User: The target is sporulation protein YabP, from Bacillota.

Target sequence: MENKGSPLYQLTLTNREVLSATGVLQVESFDDSQIVAATKLGPLVIKGEGLHITHLNLEEGQLTLEGVVSGIQYVEDRKAKLKTRSKGIMDRLFK

Starting antibody Fv, numbered sequentially along each chain (H: heavy, L: light): VH: EVQLVQSGAEVKKPGASVKVSCKASGYTFTIDIMHWVRQAPGQGLEWIGTIYANTGKTTYRRKFQGRVTMTADTSTSTVYMELSSLRSEDTAVYYCARTNFEEHPTYVIDYWGQGTLVTVSS VL: DVQVTQSPSSLSASVGDRVTITCRSSQSRPPYSRHNYLSWYLHKPGKAPQLLIYEASNRASGVPDRFSGSGSGTDFTLTISSLQPEDFATYYCQQYYRTSYTFGQGTKVEIK

Structure prediction before any mutation:
Amino acid sequence: MENKGSPLYQLTLTNREVLSATGVLQVESFDDSQIVAATKLGPLVIKGEGLHITHLNLEEGQLTLEGVVSGIQYVEDRKAKLKTRSKGIMDRLFK
Amino acid sequence: EVQLVQSGAEVKKPGASVKVSCKASGYTFTIDIMHWVRQAPGQGLEWIGTIYANTGKTTYRRKFQGRVTMTADTSTSTVYMELSSLRSEDTAVYYCARTNFEEHPTYVIDYWGQGTLVTVSS
Amino acid sequence: DVQVTQSPSSLSASVGDRVTITCRSSQSRPPYSRHNYLSWYLHKPGKAPQLLIYEASNRASGVPDRFSGSGSGTDFTLTISSLQPEDFATYYCQQYYRTSYTFGQGTKVEIK
């Protein structure tokens, strides 16, 4: 149960090398050049070089990664409108 | 319950290619970082390369660049490693393995397949 | 290219001995990283390698406390405080550095 004082969802980038995000619901995919996450603020795409996840706590919605960050983009998810019914990466990550 | 099951032993002639498979079960495959590591007789462990199963992105050890191809088929939870232009020194046991990905990713190679012996002889 | 060198290449020891194995990497962790991805494995013939230590000093789950890791930068040590019969094996250090995974050449620990 949430009230007006619900947690602030933040994205913090330090020196283009350390990125922390809150409100993370799931990591949809990742490799050393790109990380895609579902968040309370919409799908988030992070691009870079040598990216690696250093902390992931889905109960608290926390993601921290390191590397050289070159791009950060929130994107629109249109899957429900297209009526696609594939087992998405998010479904495959769920245990 | 987590298993990585590799294809059977292979005998090849120099100059041929070999393709080894590794089928994953007992967990969700698509977020995995999958590796191939080999051990030649009397030698240590040697990392060949890594594939990120979800994106198909690969990184190969430099000495194998140009001879190795790794692919992933997420619909069958299977990764493949193909090594071409085989030489006698490629005789080894080839392991697939994964990085165990938890809340605190450690970037270690923890879960391993049973290994596949590849023998290259004239 | 990252190079990882272990010392010694082999050693002979008795049950109960203290064993120390060193690992030197040609690369320290990147300046932006708070993590040193240096790991230690135990490997016996016919079995998959077993993780012992991760991030230089953390014991993996189920690993006895006689195993400990230390070090930083480019120099790392695995210590077995009191060698047991099941500890005769080959030990590998392994570094993850900027997309690459590199194993040391191994240290074979044999019964004296």

Model: All structures and binding outcomes here are computed predictions, with no experiments behind them.

User: What's the likely effect of tryptophan in place of H:Tyr52, which rests against target Phe30, Asp31 and Asp32 from CDR-H2?

Model: Likely a large loss in binding. The mutant cannot be placed reliably on the target. The double ring may be too bulky for the space tyrosine fills.

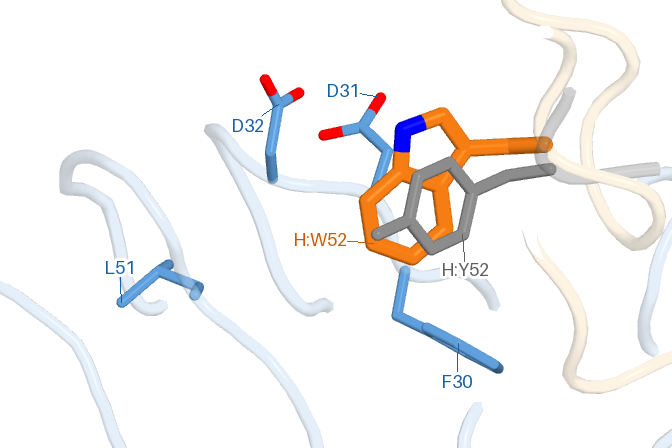
Tryptophan (new, orange) in place of H:Tyr52 (old, gray), with target Phe30, Asp31, Asp32 and Leu51 (blue). Here and below, any dashes link polar atoms that lie close in one sampled model; the text follows the consensus of the predictions, so the two can differ.

User: In CDR-L1, L:His35 touches target Thr54. What does threonine in its place do to affinity?

Model: It reduces predicted affinity. Threonine makes no lasting contact and the binder shifts, probably because the shorter side chain cannot reach Thr54.

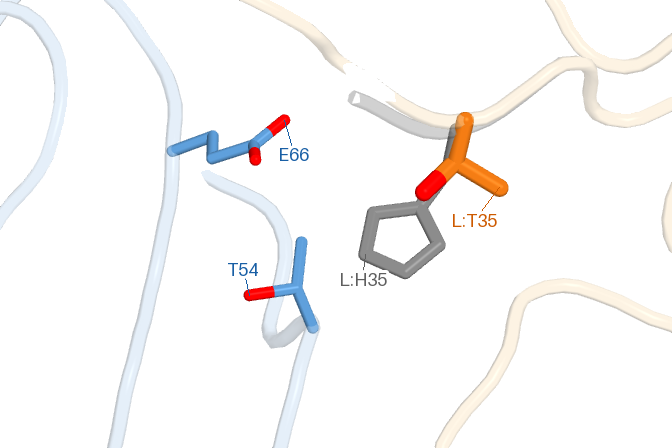
Threonine in place of L:His35, with target Thr54 and Glu66.

User: How does a mutant with alanine in place of H:Tyr52 fare, given that ring's contacts with target Phe30, Asp31 and Asp32?

Model: It is predicted to fare far worse than the baseline, still the starting design. No dependable bound arrangement emerges. A methyl group presumably leaves most of the ring's space empty.

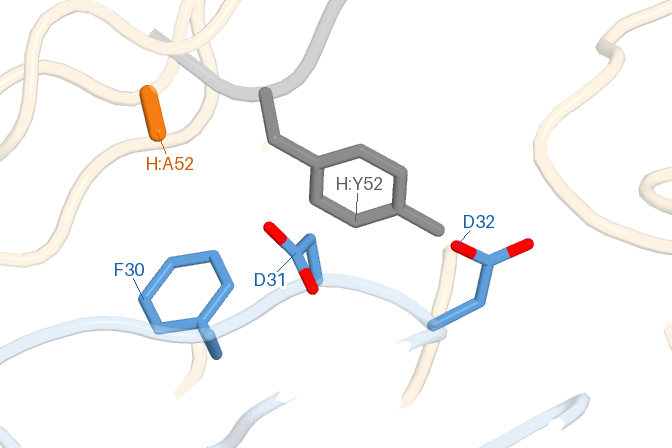
Alanine in place of H:Tyr52, with target Phe30, Asp31 and Asp32.

User: What's the likely effect of asparagine in place of H:Tyr52, at that same patch?

Model: Likely a large loss in binding, with the complex left uncertain. Asparagine offers polarity, but probably too little surface to cover target Phe30.

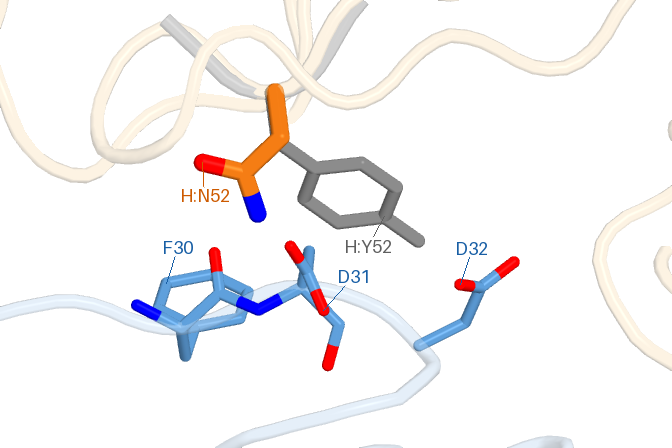
Asparagine in place of H:Tyr52, overlaid on the baseline pose with target Phe30, Asp31 and Asp32.

User: H:Glu103 in CDR-H3 has no regular partner on the target. What does methionine in its place do to affinity?

Model: It lowers the expected affinity. The mutant has no trustworthy placement, and the contacts don't explain the loss.

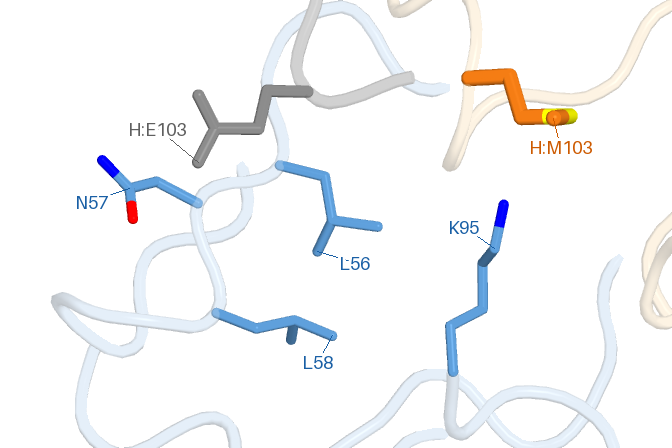
Methionine in place of H:Glu103, overlaid on the baseline pose with target Leu56, Asn57, Leu58 and Lys95.

User: H:Ile31 in CDR-H1 lies against target Val27 and Phe30. How does glutamine fare in its place?

Model: Worse than the baseline, by the prediction, and its contacts are unclear. A polar amide is plausibly a poorer match for those two hydrophobic side chains.

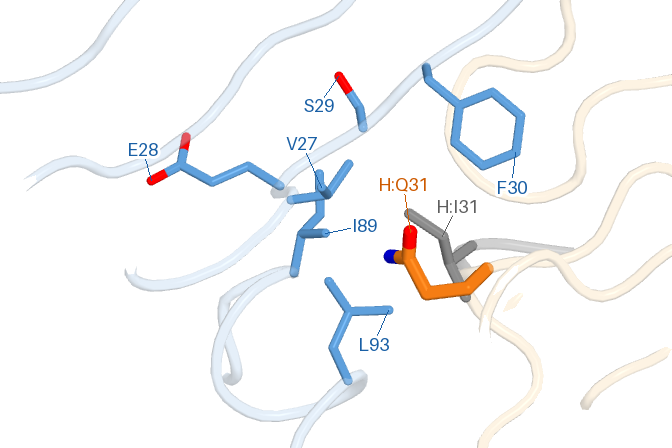
Glutamine in place of H:Ile31, overlaid on the baseline pose with target residues including Val27 and Phe30.

User: What's the likely effect of valine in place of H:Ile31, beside the same pair?

Model: Likely a loss in binding, again without a reliable structure. Valine is hydrophobic too, so isoleucine's extra reach may matter along with its nonpolar character.

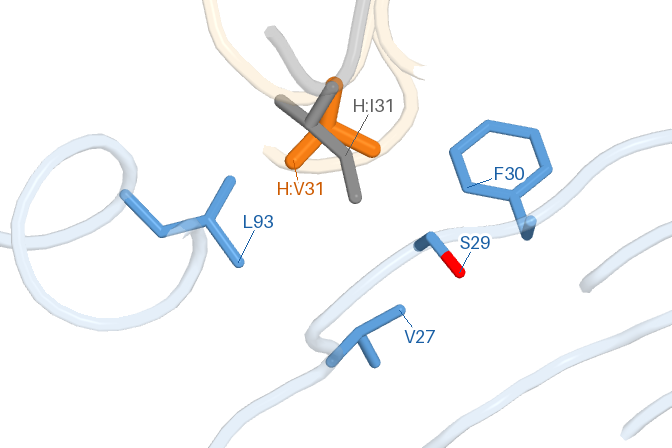
Valine in place of H:Ile31, overlaid on the baseline pose with target Val27, Ser29, Phe30 and Leu93.

User: L:Thr99 in CDR-L3 touches target Asp32 and Gly50. What does serine in its place do to affinity?

Model: It raises predicted affinity, and this mutant becomes the baseline. Serine leaves Gly50 but stays against Asp32 and now hydrogen-bonds to it. The binder shifts, bringing H:Asn54 to target Phe30, H:Phe101 to target Leu93 and L:Tyr32 to target Asn15. Shedding the methyl group may free the hydroxyl to face the carboxylate.

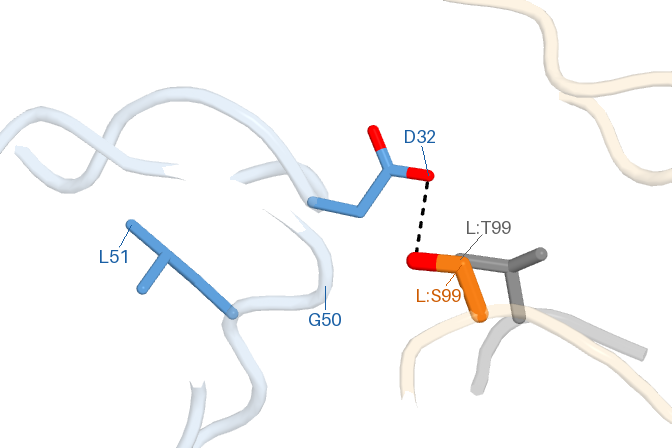
Serine in place of L:Thr99, with target Asp32, Gly50 and Leu51.

User: In this baseline, H:Ile31 sits against target Ile89 and Leu93. How does proline fare in its place?

Model: It is predicted to fare far worse, with no clear binding position. Like valine, proline lacks isoleucine's reach, and its constrained backbone may also distort CDR-H1.

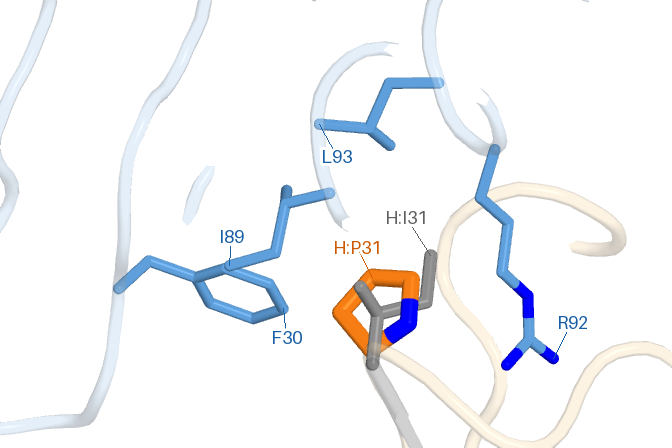
Proline in place of H:Ile31, overlaid on the baseline pose with target Phe30, Ile89, Arg92 and Leu93.

User: H:Thr55 in CDR-H2 touches and hydrogen-bonds to target Asp31. What's the likely effect of histidine in its place?

Model: Likely a large loss in binding. The modelled complex is too uncertain to read, but the larger ring probably cannot reproduce the small hydroxyl's bonding geometry.

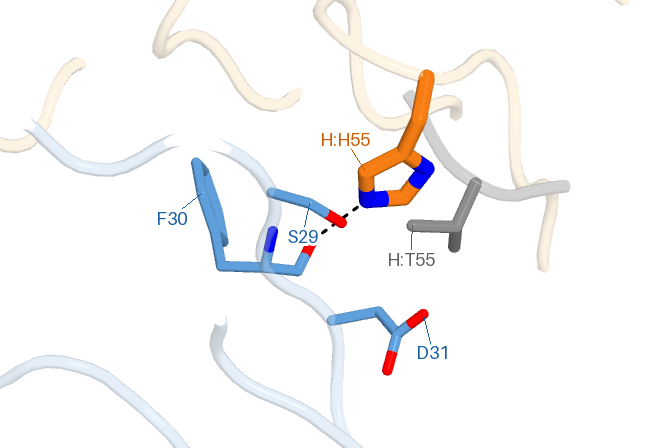
Histidine in place of H:Thr55, with target Ser29, Phe30 and Asp31.

User: Nearby, H:Lys57 lies along target Asp31 and forms a salt bridge with target Asp32. What does histidine in its place do to affinity?

Model: It sharply reduces predicted affinity, leaving no convincing docking. Histidine is shorter and mostly uncharged at neutral pH, so it presumably gives up the salt bridge.

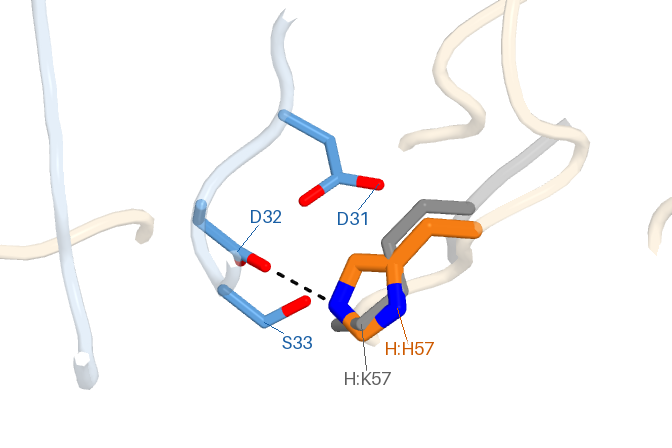
Histidine in place of H:Lys57, with target Asp31, Asp32 and Ser33.

User: L:Arg98 in CDR-L3 makes a salt bridge with target Glu17 and touches target Val68. How does valine fare in its place?

Model: Far worse, as computed. Valine keeps no stable contact, and the binder moves. H:Asn54 leaves target Phe30, switching its hydrogen bond from that residue's backbone to that of target Glu28, while H:Phe101 loses target Leu93. The long, positive arginine may have helped hold the binder's orientation.

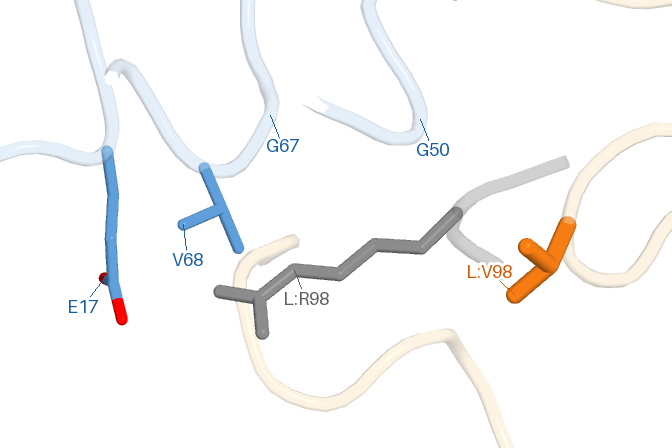
Valine in place of L:Arg98, with target Glu17, Gly50, Gly67 and Val68.

User: What's the likely effect of threonine in place of L:Arg98, that same partner of target Glu17 and Val68?

Model: Likely a large loss in binding, with no secure placement. Both replacements are short and neutral, suggesting that a hydroxyl cannot make up for arginine's charge and length.

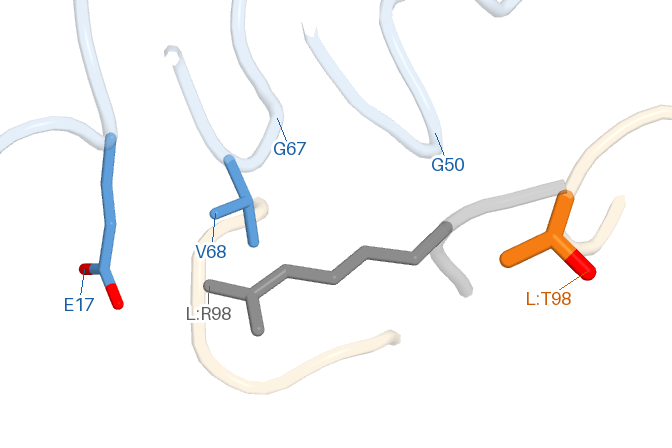
Threonine in place of L:Arg98, with target Glu17, Gly50, Gly67 and Val68.

User: H:Tyr107 in CDR-H3 contacts target His52 and Ile53, hydrogen-bonding to the latter's backbone. What does histidine in its place do to affinity?

Model: It reduces modelled affinity. Histidine retains only the contact with target His52. As the binder shifts, H:Thr106 hydrogen-bonds to the target's Ile53 backbone and L:Tyr37 to target Glu66, but H:Asn54, L:Tyr32 and L:Arg98 stop resting against target Phe30, Asn15 and Val68, respectively. With the smaller ring, the lost packing seems to outweigh the new bonds.

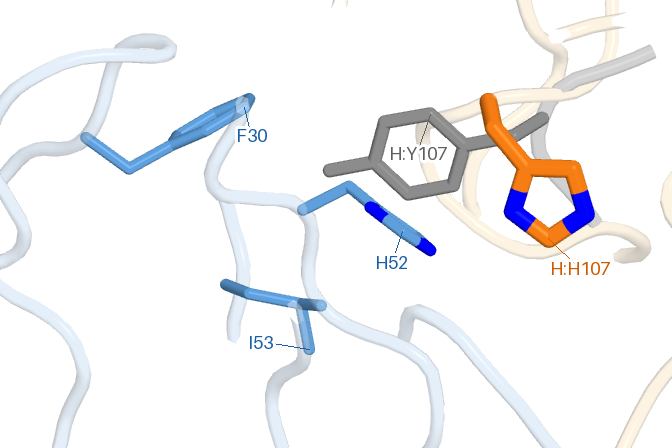
Histidine in place of H:Tyr107, with target Phe30, His52 and Ile53.

User: H:Tyr52 still covers target Phe30, Asp31 and Asp32. How does valine fare in its place?

Model: It is expected to fare far worse, and where it would sit is unresolved. A short, branched hydrophobic group apparently cannot stand in for the long, flat ring.

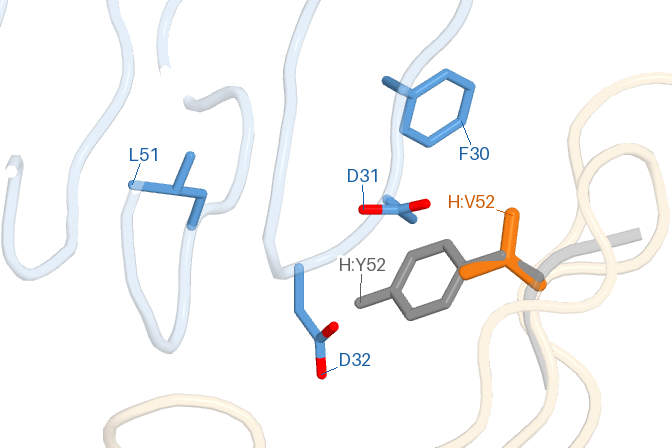
Valine in place of H:Tyr52, overlaid on the baseline pose with target Phe30, Asp31, Asp32 and Leu51.

User: What's the likely effect of phenylalanine in place of H:Tyr52, over those same residues?

Model: Likely a large loss in binding. The binder adopts a different pose, with the ring against target Val27 and Phe30 and off both aspartates. Only the hydroxyl is missing, so it may help position the ring, although no specific hydrogen bond accounts for this.

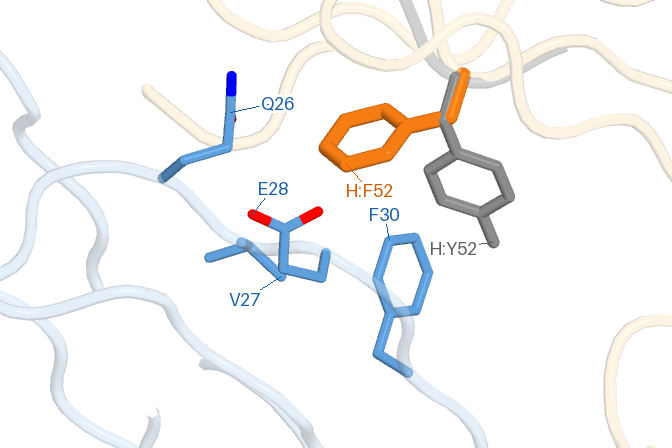
Phenylalanine in place of H:Tyr52, with the baseline binder overlaid on the new pose near target Gln26, Val27, Glu28 and Phe30.

User: H:Thr106 in CDR-H3 makes no consistent contact with the target. What does serine in its place do to affinity?

Model: It raises predicted affinity, and the edit is kept. Serine nestles against target Phe30 and Ile53, hydrogen-bonding to the Ile53 backbone through both its own backbone and its hydroxyl. In the shifted pose, H:Phe101 trades target Leu93 for Val27 and Leu56, and L:Tyr37 hydrogen-bonds to target Glu66. H:Tyr107 gives up its bond to target Ile53, and H:Asn54 its packing against target Phe30. Removing the methyl group probably lets the loop settle closer to the target's strand.

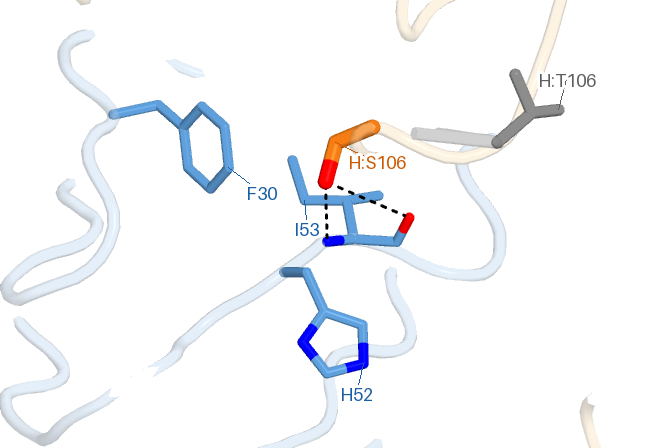
Serine in place of H:Thr106, with the previous binder overlaid on the new pose near target Phe30, His52 and Ile53.

User: Which design is best overall?

Model: The one with serine in place of both L:Thr99 and H:Thr106. It is predicted to bind far better than the start, with moderate confidence in its modelled interface.

Final design: VH: EVQLVQSGAEVKKPGASVKVSCKASGYTFTIDIMHWVRQAPGQGLEWIGTIYANTGKTTYRRKFQGRVTMTADTSTSTVYMELSSLRSEDTAVYYCARTNFEEHPSYVIDYWGQGTLVTVSS VL: DVQVTQSPSSLSASVGDRVTITCRSSQSRPPYSRHNYLSWYLHKPGKAPQLLIYEASNRASGVPDRFSGSGSGTDFTLTISSLQPEDFATYYCQQYYRSSYTFGQGTKVEIK

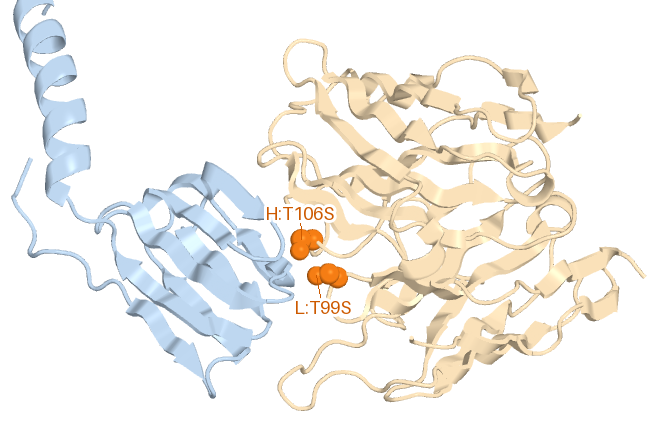
The whole final complex, with the target pale blue, the binder pale orange and the side chains that differ from the start as orange spheres.

User: What does this target want from a binder?

Model: The predictions favor hydrophobic cover for target Phe30 from H:Ile33, H:Tyr52 and H:Phe101, the last also reaching target Val27, Ile53 and Leu56. At H:52, tyrosine far outperforms every replacement tried, even phenylalanine.

Around target Asp31 and Asp32, they favor small hydroxyl side chains, H:Thr55 and L:Ser99, and the positive H:Lys57. Along the target's strand from His52 to Thr54, they favor a small backbone-bonding residue, H:Ser106, accompanied by the rings of H:Tyr107, L:His35, L:Tyr37 and L:Tyr96. Target Glu66 accepts hydrogen bonds from L:Ser33 and L:Tyr37, with L:Tyr32 packed alongside, though no mutant tests those three.

The predictions also favor keeping H:Ile31, H:Glu103 and L:Arg98, even though none has a steady contact in the final model. They argue against removing positive charge near the target's acidic residues, shrinking the contacting rings, adding bulk at H:52 or H:55, and putting proline at H:31.